Nanobody design against a helix-turn-helix domain protein from Thiocapsa

Target sequence: MNRELSRSEQIGQRLTSTRIRNGWSIEELALHTNGTISKSRISNFEAGLRRPDIEIAEILATTFGDVSAAWLLKLEKSPDSSAQRPKDEPTKIAGQGSVRGFL

Starting nanobody sequence: QVQLVESGGGLVQAGGSLRLSCAASGSVSRLLPMGWYRQAPGKQREVVATSSDGGITGYADSVKGRFTISRDNDKNTVDLQMNNLKPEDTADYYCRAKVWRGPGYSDSYWGQGTQVTVSS

The two are predicted to dock like this:
């Protein structure tokens, strides 16, 4: 009987798949964050033992460059709603989105 | 296709400095993480310094305070300023870059390398 993954485990799987797609070890990802997120913390996030907070998810998304923090946290189905924006675009959080899905 | 070309390697005395440069050319839409790696004889390739598209830089412990990575997204270049060089820094240095290809897609490229030799 297949076990249903928790939200934290699903977030961890997205993190793992994104890191592997980038061709990075966990140690390499930690270095890419300038050590702000340690190797052991990344391992715990990927295992679903800990959940990244919003700030951590934003650092990871900035580090990867092709996925959004919201996608990493399972708040979006699309992996890259923010990474295509110009770096200096003055975009505010609009709050206009549909709430048909859960956040 | 994308080509990465390293330059700036050479022979230098211990305590000296070198600046490596890596230029990306070809079908470059947007550079994502860029970085420098090195491989010494008989050792595994290791990450030296990285720079994300969003301005996060990272360094291996062995080079912190001596090496500085910088990037120029308008020129599609990433440079490594190496100061206070030590014989242990002797290696082939490789540039790596990821190029954005769409949401959740990127391609990874390696340069051919440039040799740095630090004599005592």
């Amino acid at each position: 009987m297949n076990r249903e993954l928790s939200r934290s485990e699903q977030i961890g799987q997205r993190l793992t798949s994104t890191r592997i797609r980038n061709g990075w070890s966990i140690e390499e990802l930690a270095l890419h964050t300038n050590g702000t997120i340690s190797k052991s913390r990344i391992s715990n996030f990927e295992a679903g033992l800990r959940r990244p907070d919003i700030e951590i998810a934003e650092i990871l998304a900035t580090t990867f460059g092709d996925v959004s923090a919201a996608w990493l946290l399972k708040l979006e189905k699309s992996p890259d709603s923010s990474a295509q924006r110009p770096k200096d675009e003055p975009t505010k959080i609009a709050g206009q989105g549909s709430v048909r899905g859960f956040l | 296709q994308v080509q990465l070309v390293e330059s700036g390697g050479g022979l230098v005395q211990a305590g000296g400095s070198l600046r490596l440069s890596c230029a990306a050319s070809g079908s470059v839409s947007r550079l994502l993480p860029m970085g420098w790696y090195r491989q010494a004889p008989g050792k595994q390739r290791e990450v030296v310094a990285t720079s994300s598209d969003g301005g996060i830089t990272g360094y291996a412990d062995s080079v912190k305070g001596r090496f500085t990575i910088s990037r120029d997204n308008d020129k599609n270049t990433v440079d490594l300023q190496m100061n206070n060089l030590k014989p242990e820094d002797t290696a082939d240095y490789y540039c790596r870059a990821k190029v954005w290809r769409g949401p959740g897609y990127s391609d990874s490229y390696w340069g051919q390398g440039t040799q740095v030799t630090v004599s005592s």

All structures and binding effects described here are predicted by computation rather than measured in a laboratory.

Problem: The starting nanobody is the first template, meaning the best design so far. Its CDR2 residue Ser52 only grazes target Thr62 and Thr63. What does Ser52→Asp do?

Solution: The design is expected to be a weaker binder, so Ser52 stays. The model finds no reliable placement for it, leaving no new contacts to inspect. Possibly a charged group is costly so near the interface, where neutral threonines offer no countercharge.

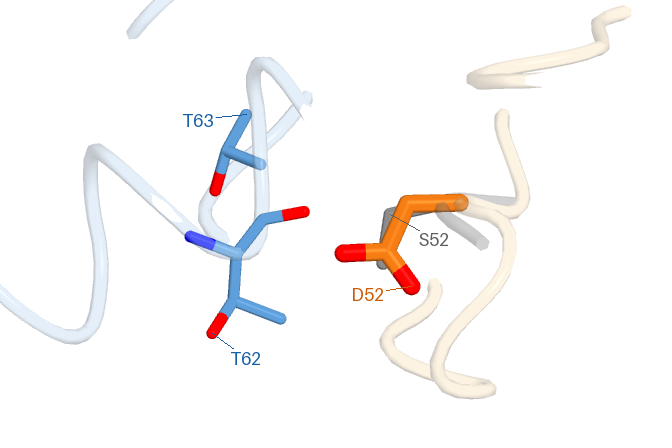
Ser52→Asp is overlaid on the template's pose near target Thr62 and Thr63, with the old side chain gray, the new one orange and target residues blue. Throughout, dashed lines are the polar contacts of just the one model drawn; the discussion ignores those that don't recur across predictions.

Problem: Binder Leu32, in CDR1, rests against Gly65 and Asp66 in a target loop. How does Leu32→Asn fare?

Solution: The predicted effect is negative, and the template is unchanged. No dependable complex emerges. Asparagine is near leucine in size but polar, so the likely loss is nonpolar packing on the backbone that target Gly65 leaves accessible.

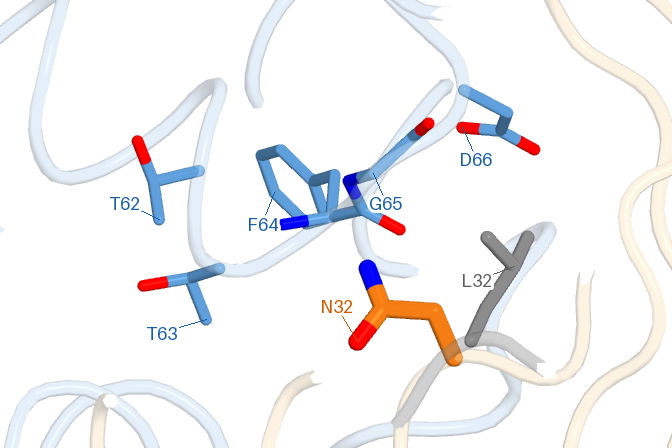
Leu32→Asn is overlaid on the template's pose beside target Thr62, Thr63, Phe64, Gly65 and Asp66.

Problem: Binder Pro33 in CDR1 lies against target Trp24, while Tyr105 in CDR3 brushes target Arg21 and Asp66. What follows from Pro33→Asn/Tyr105→Arg?

Solution: This design is expected to be a much stronger binder and becomes the template. Asn33 keeps the Trp24 packing and adds a hydrogen bond to target His32, while binder Lys98 gains one to the backbone of target Phe64. Arg105 remains as peripheral as the tyrosine, although its charge may suit Asp66. Because the mutations arrive together, neither can be given the credit alone.

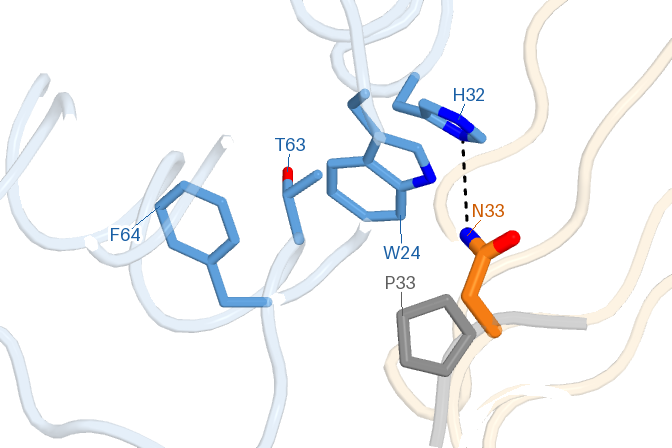
Pro33→Asn is shown with target Trp24, His32, Thr63 and Phe64.

Problem: Gly102 in the binder's CDR3 scarcely reaches target Asp66. What is the effect of Gly102→Arg?

Solution: Predicted affinity is about the same, and the template keeps glycine. Arginine makes no more contact with Asp66, though the backbone of binder Ser106 gains a hydrogen bond to that residue. An opposite charge nearby apparently adds little when it forms no direct pair.

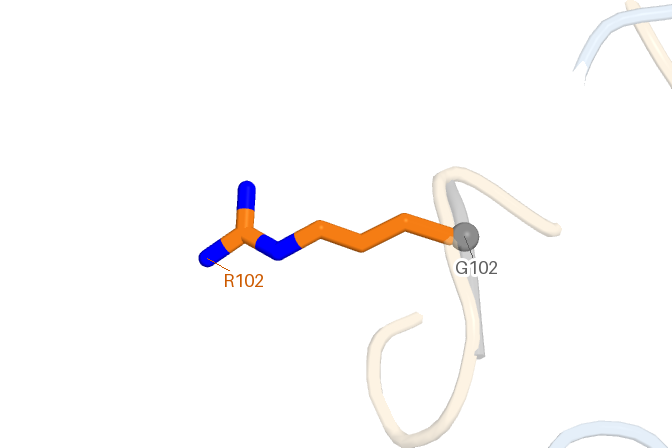
Gly102→Arg is shown with the template overlaid on the new pose and no target residue close enough to draw.

Problem: Binder Pro103, in CDR3, sits against Asp80 in a target loop. How does Pro103→Thr compare?

Solution: By the model, this design is less likely to bind, and it is set aside. Threonine touches both target Pro79 and Asp80, so the contacts do not explain the result. Proline's ring may help hold CDR3 in a useful shape.

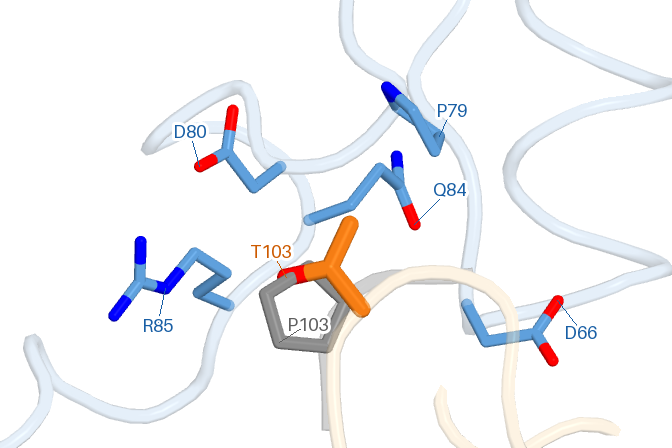
Pro103→Thr is shown with target Asp66, Pro79, Asp80, Gln84 and Arg85.

Problem: The template's Asn33, in CDR1, packs against target Trp24 and hydrogen-bonds to target His32. What happens with Asn33→Ile?

Solution: The mutation is expected to reduce affinity sharply, so Asn33 stays. Isoleucine still meets Trp24, but the hydrogen bond disappears and the binder shifts. A branched, nonpolar side chain probably fits poorly next to His32.

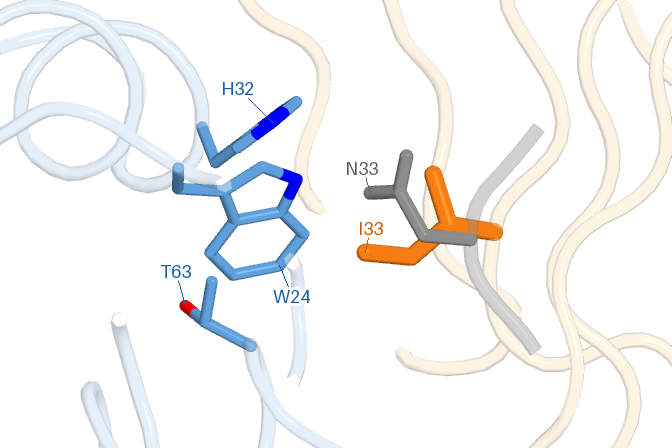
Asn33→Ile is shown with target Trp24, His32 and Thr63.

Problem: Binder Lys98, in CDR3, lies along target Asn22 and hydrogen-bonds to it and to the backbone of target Phe64. What does Lys98→Ser do?

Solution: A much weaker binder is expected, and lysine is retained. The nanobody adopts a different pose, with Ser98 against target Gly23 and hydrogen-bonded to its backbone. Serine is presumably too short to link Asn22 and Phe64 as lysine does.

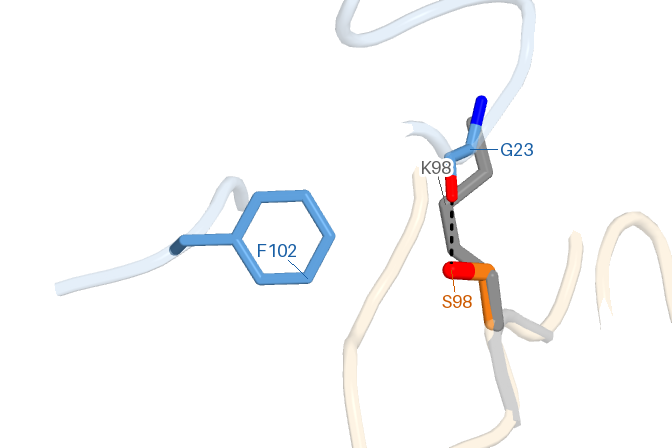
Lys98→Ser is shown near target Gly23 and Phe102, with the template overlaid on the new pose.

Problem: The backbone of binder Gly104, in CDR3, hydrogen-bonds to target Arg21 and to the backbone of target Asp66. How does Gly104→Pro fare?

Solution: It is expected to reduce affinity and is not kept. Pro104 preserves the Arg21 bond and contacts target Pro79, but loses the bond to Asp66. Proline has no backbone NH to donate and restricts backbone angles, either of which could account for the loss.

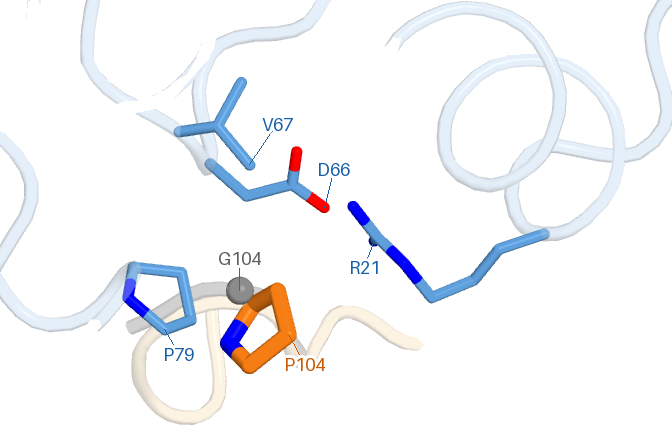
Gly104→Pro is shown with target Arg21, Asp66, Val67 and Pro79.

Problem: Binder Asn33 in CDR1 still contacts target Trp24 and hydrogen-bonds to target His32. What follows from Asn33→Asp?

Solution: The predicted effect is roughly neutral, and the template stands. Asp33 keeps the Trp24 packing without the His32 bond, and the pose shifts. Binder Tyr37 and Thr50 lose their hydrogen bonds to target Glu28 and His32, respectively, and binder Val47 leaves Glu28. The contacts do not explain why this costs so little. Since isoleucine also lacks the His32 bond, a small polar side chain seems to matter more here than that particular bond.

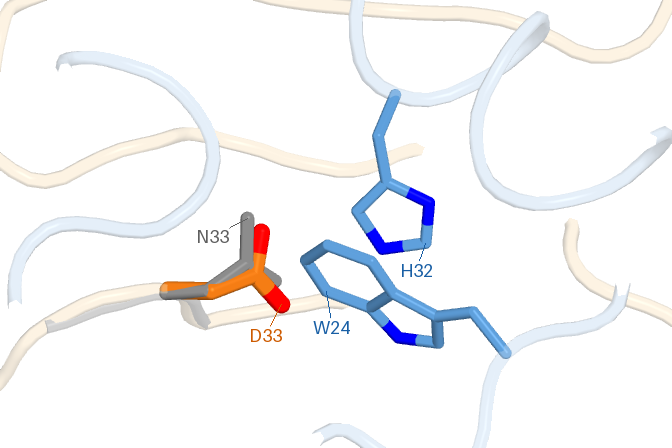
Asn33→Asp is shown near target Trp24 and His32, with the template overlaid on the new pose.

Problem: Binder Ile56, in CDR2, packs against the target's helical residues Thr33 and Thr62. What is the effect of Ile56→His?

Solution: The model makes this design less likely to bind, so isoleucine stays. Histidine finds no lasting contact and the binder shifts, although the backbone of its Thr57 gains a hydrogen bond to target Asn34. The threonines' methyl groups probably suit an aliphatic partner better than a flat, polar ring.

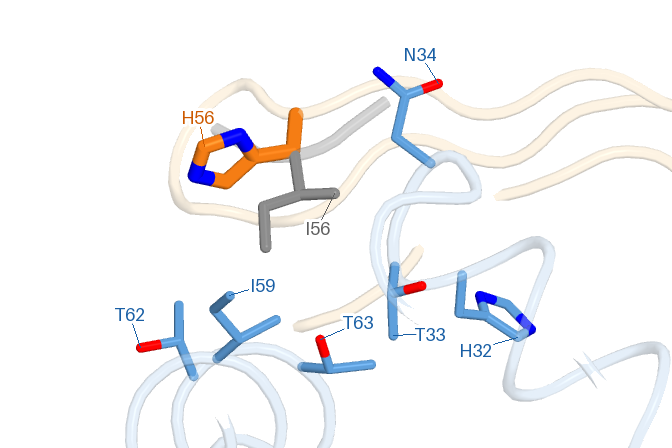
Ile56→His is shown with target His32, Thr33, Asn34, Ile59, Thr62 and Thr63.

Problem: Thr57 in the binder's CDR2 makes only glancing contact with target Asn34. How does Thr57→Pro compare?

Solution: Expected affinity is essentially unchanged, and the mutation is not adopted. Proline is just as marginal to Asn34, while binder Ile56 loses its packing against target Thr33. The side chain at position 57 appears to contribute little.

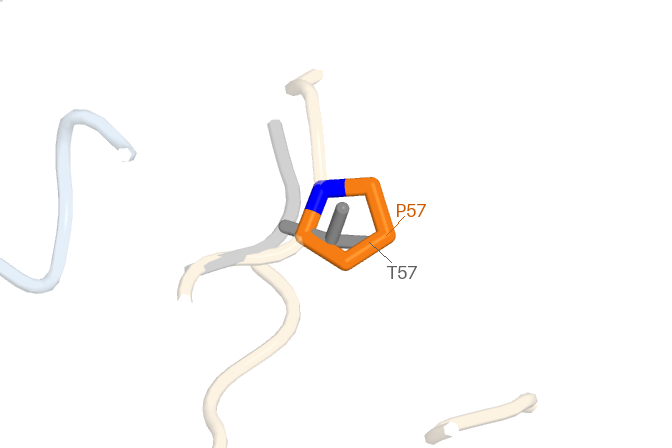
Thr57→Pro is shown with the template overlaid on the new pose and no target residue near enough to appear.

Problem: Binder Ser106, in CDR3, hydrogen-bonds to target Arg21 and Asp66. What happens with Ser106→Gly?

Solution: The mutation is expected to enhance affinity, and this design becomes the template. Gly106 gives up Arg21 but bonds to Asp66 through its backbone. Binder Lys98 gains a salt bridge with Asp66, and binder Trp100 now meets target Arg85. Removing the side chain may let the loop settle so that Asp66 can pair with the lysine.

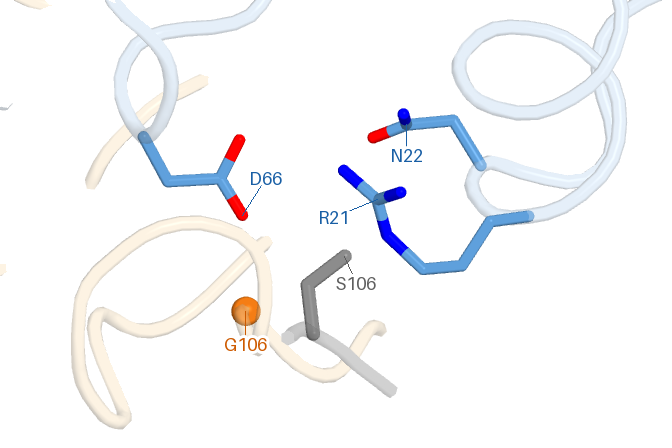
Ser106→Gly is shown with target Arg21, Asn22 and Asp66.

Problem: Binder Ser52 in CDR2 lies just within reach of target Thr62 and Thr63. What does Ser52→Arg do?

Solution: The predicted effect is negative, so serine remains. Arg52 packs against Thr63 and hydrogen-bonds to it and to the backbone of target His32. Binder Arg96 also gains packing and a hydrogen bond at target Gly23. However, binder Thr50 loses its bond to His32, and binder Ile56 comes away from target Thr33 and Thr62. Taken with the aspartate result, this suggests that a larger, charged residue here disturbs the fit of CDR2.

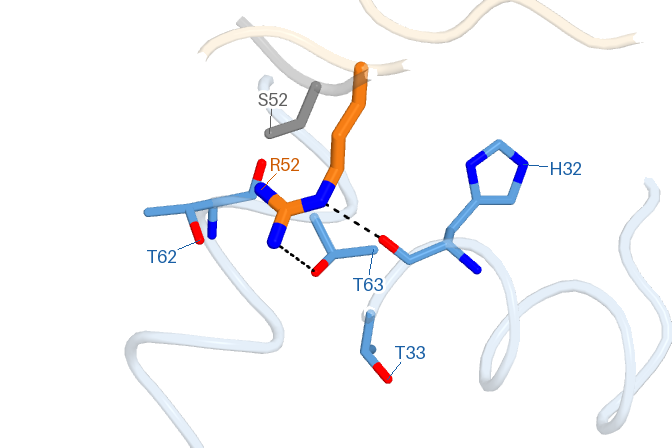
Ser52→Arg is shown with target His32, Thr33, Thr62 and Thr63.

Problem: Binder Gly58 in CDR2 skims target Leu31 and Asn34. Binder Arg96 in CDR3 hydrogen-bonds to the backbone of target Asn22 and forms a salt bridge with target Glu28. How does Gly58→Val/Arg96→His fare?

Solution: This design is far less likely to bind, by the model, and both mutations are dropped. No convincing pose is found. Histidine lacks arginine's reach and dependable charge, and valine may crowd the space glycine leaves, but their effects cannot be separated.

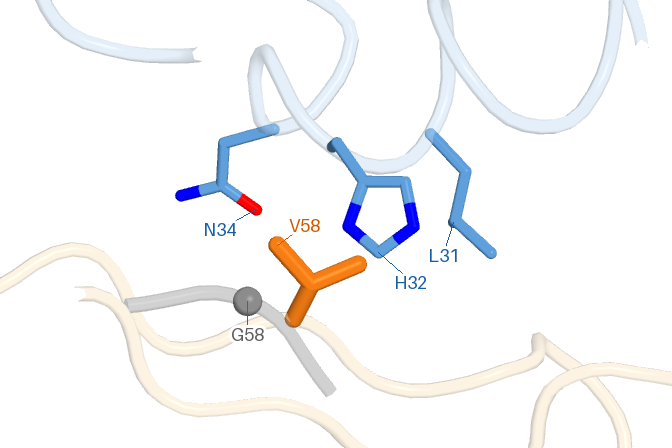
Gly58→Val is shown with target Leu31, His32 and Asn34.

Problem: Binder Lys98 in CDR3 now pairs with target Asp66 as well as engaging target Asn22 and Phe64. What follows from Lys98→Thr?

Solution: The predicted effect is strongly negative, and Lys98 stays. The model cannot place the nanobody with any certainty. Threonine, like serine, is short and uncharged, which supports the inference that this site needs lysine's length, its charge or both.

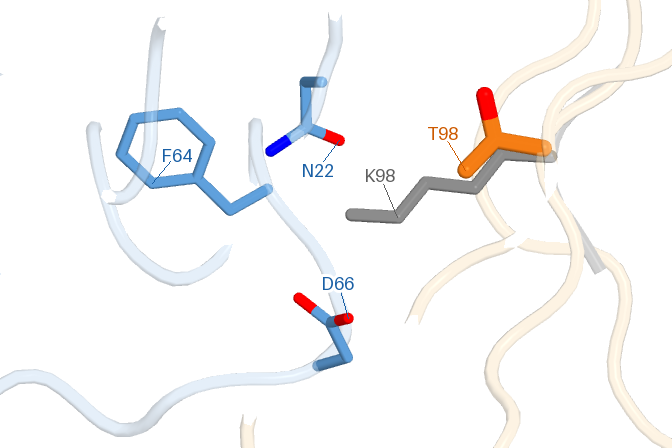
Lys98→Thr is overlaid on the template's pose beside target Asn22, Phe64 and Asp66.

Problem: In the template carrying Gly106, the CDR2 residue Ile56 rests on target Thr33 and Thr62. What does Ile56→His do in this setting?

Solution: The design is expected to be a much weaker binder and is discarded. Histidine again holds no stable contact with the target. A loss in both templates points to a need for aliphatic packing, though the contacts do not explain the larger penalty here.

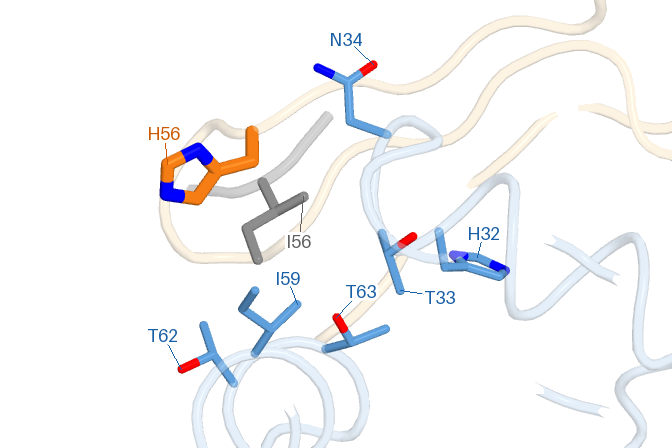
Ile56→His is shown among target His32, Thr33, Asn34, Ile59, Thr62 and Thr63.

Problem: Binder Thr50, in CDR2, lies against target His32 and hydrogen-bonds to it. What is the effect of Thr50→Ser?

Solution: A stronger binder is expected, and the mutation joins the template. Serine keeps both the packing and the hydrogen bond, so the contacts do not reveal why. Perhaps losing the methyl group eases the fit against the target helix while preserving the useful hydroxyl.

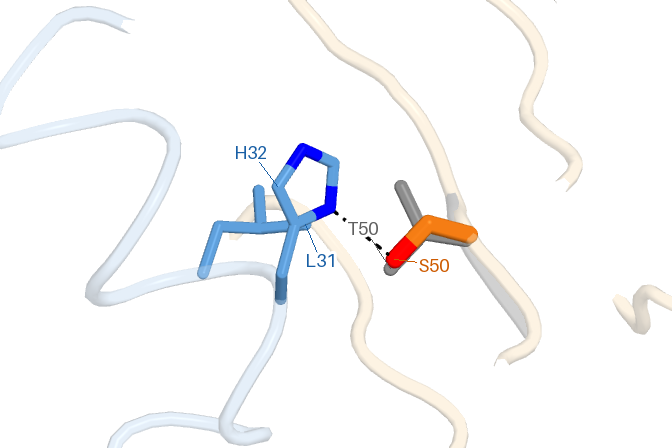
Thr50→Ser is shown with target Leu31 and His32.

The best design overall carries Pro33→Asn/Thr50→Ser/Tyr105→Arg/Ser106→Gly. It is expected to be a much stronger binder than the starting nanobody, and its interface is modelled with confidence.

Final sequence: QVQLVESGGGLVQAGGSLRLSCAASGSVSRLLNMGWYRQAPGKQREVVASSSDGGITGYADSVKGRFTISRDNDKNTVDLQMNNLKPEDTADYYCRAKVWRGPGRGDSYWGQGTQVTVSS

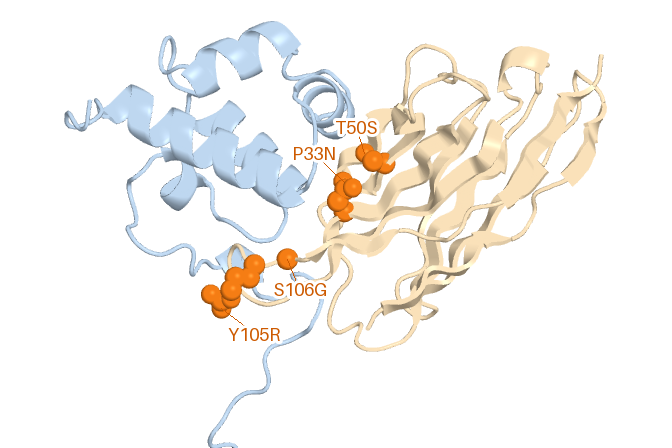
The final complex shows the target in pale blue and the binder in pale orange, with side chains that differ from the start as orange spheres.

The predictions favor a binder whose CDR3 gathers around target Asp66 and offers long, positive side chains where they can pair directly. Binder Lys98 links target Asn22, Phe64 and Asp66. Binder Arg96 pairs with target Glu28 and bonds to the backbone of target Asn22 and Gly23, though it is never tested alone. Glycine is favored at binder positions 104 and 106, whose backbones bond to Asp66, and proline at 103, against target Pro79 and Asp80.

Elsewhere, the predictions favor aliphatic side chains at binder position 32, against target Gly65 and Asp66, and at 56, against target Thr33 and Thr62. Small polar residues suit binder position 33, beside target Trp24, and position 50, where serine bonds to target His32. The binder's framework residues Tyr37 and Val47 also meet target Glu28, but remain untested.

The changes to avoid in the binder, by the model, are short neutral residues at 98, polar replacements at 32 or 56, isoleucine at 33, threonine at 103, proline at 104 and larger charged residues at 52, even when they make new contacts of their own.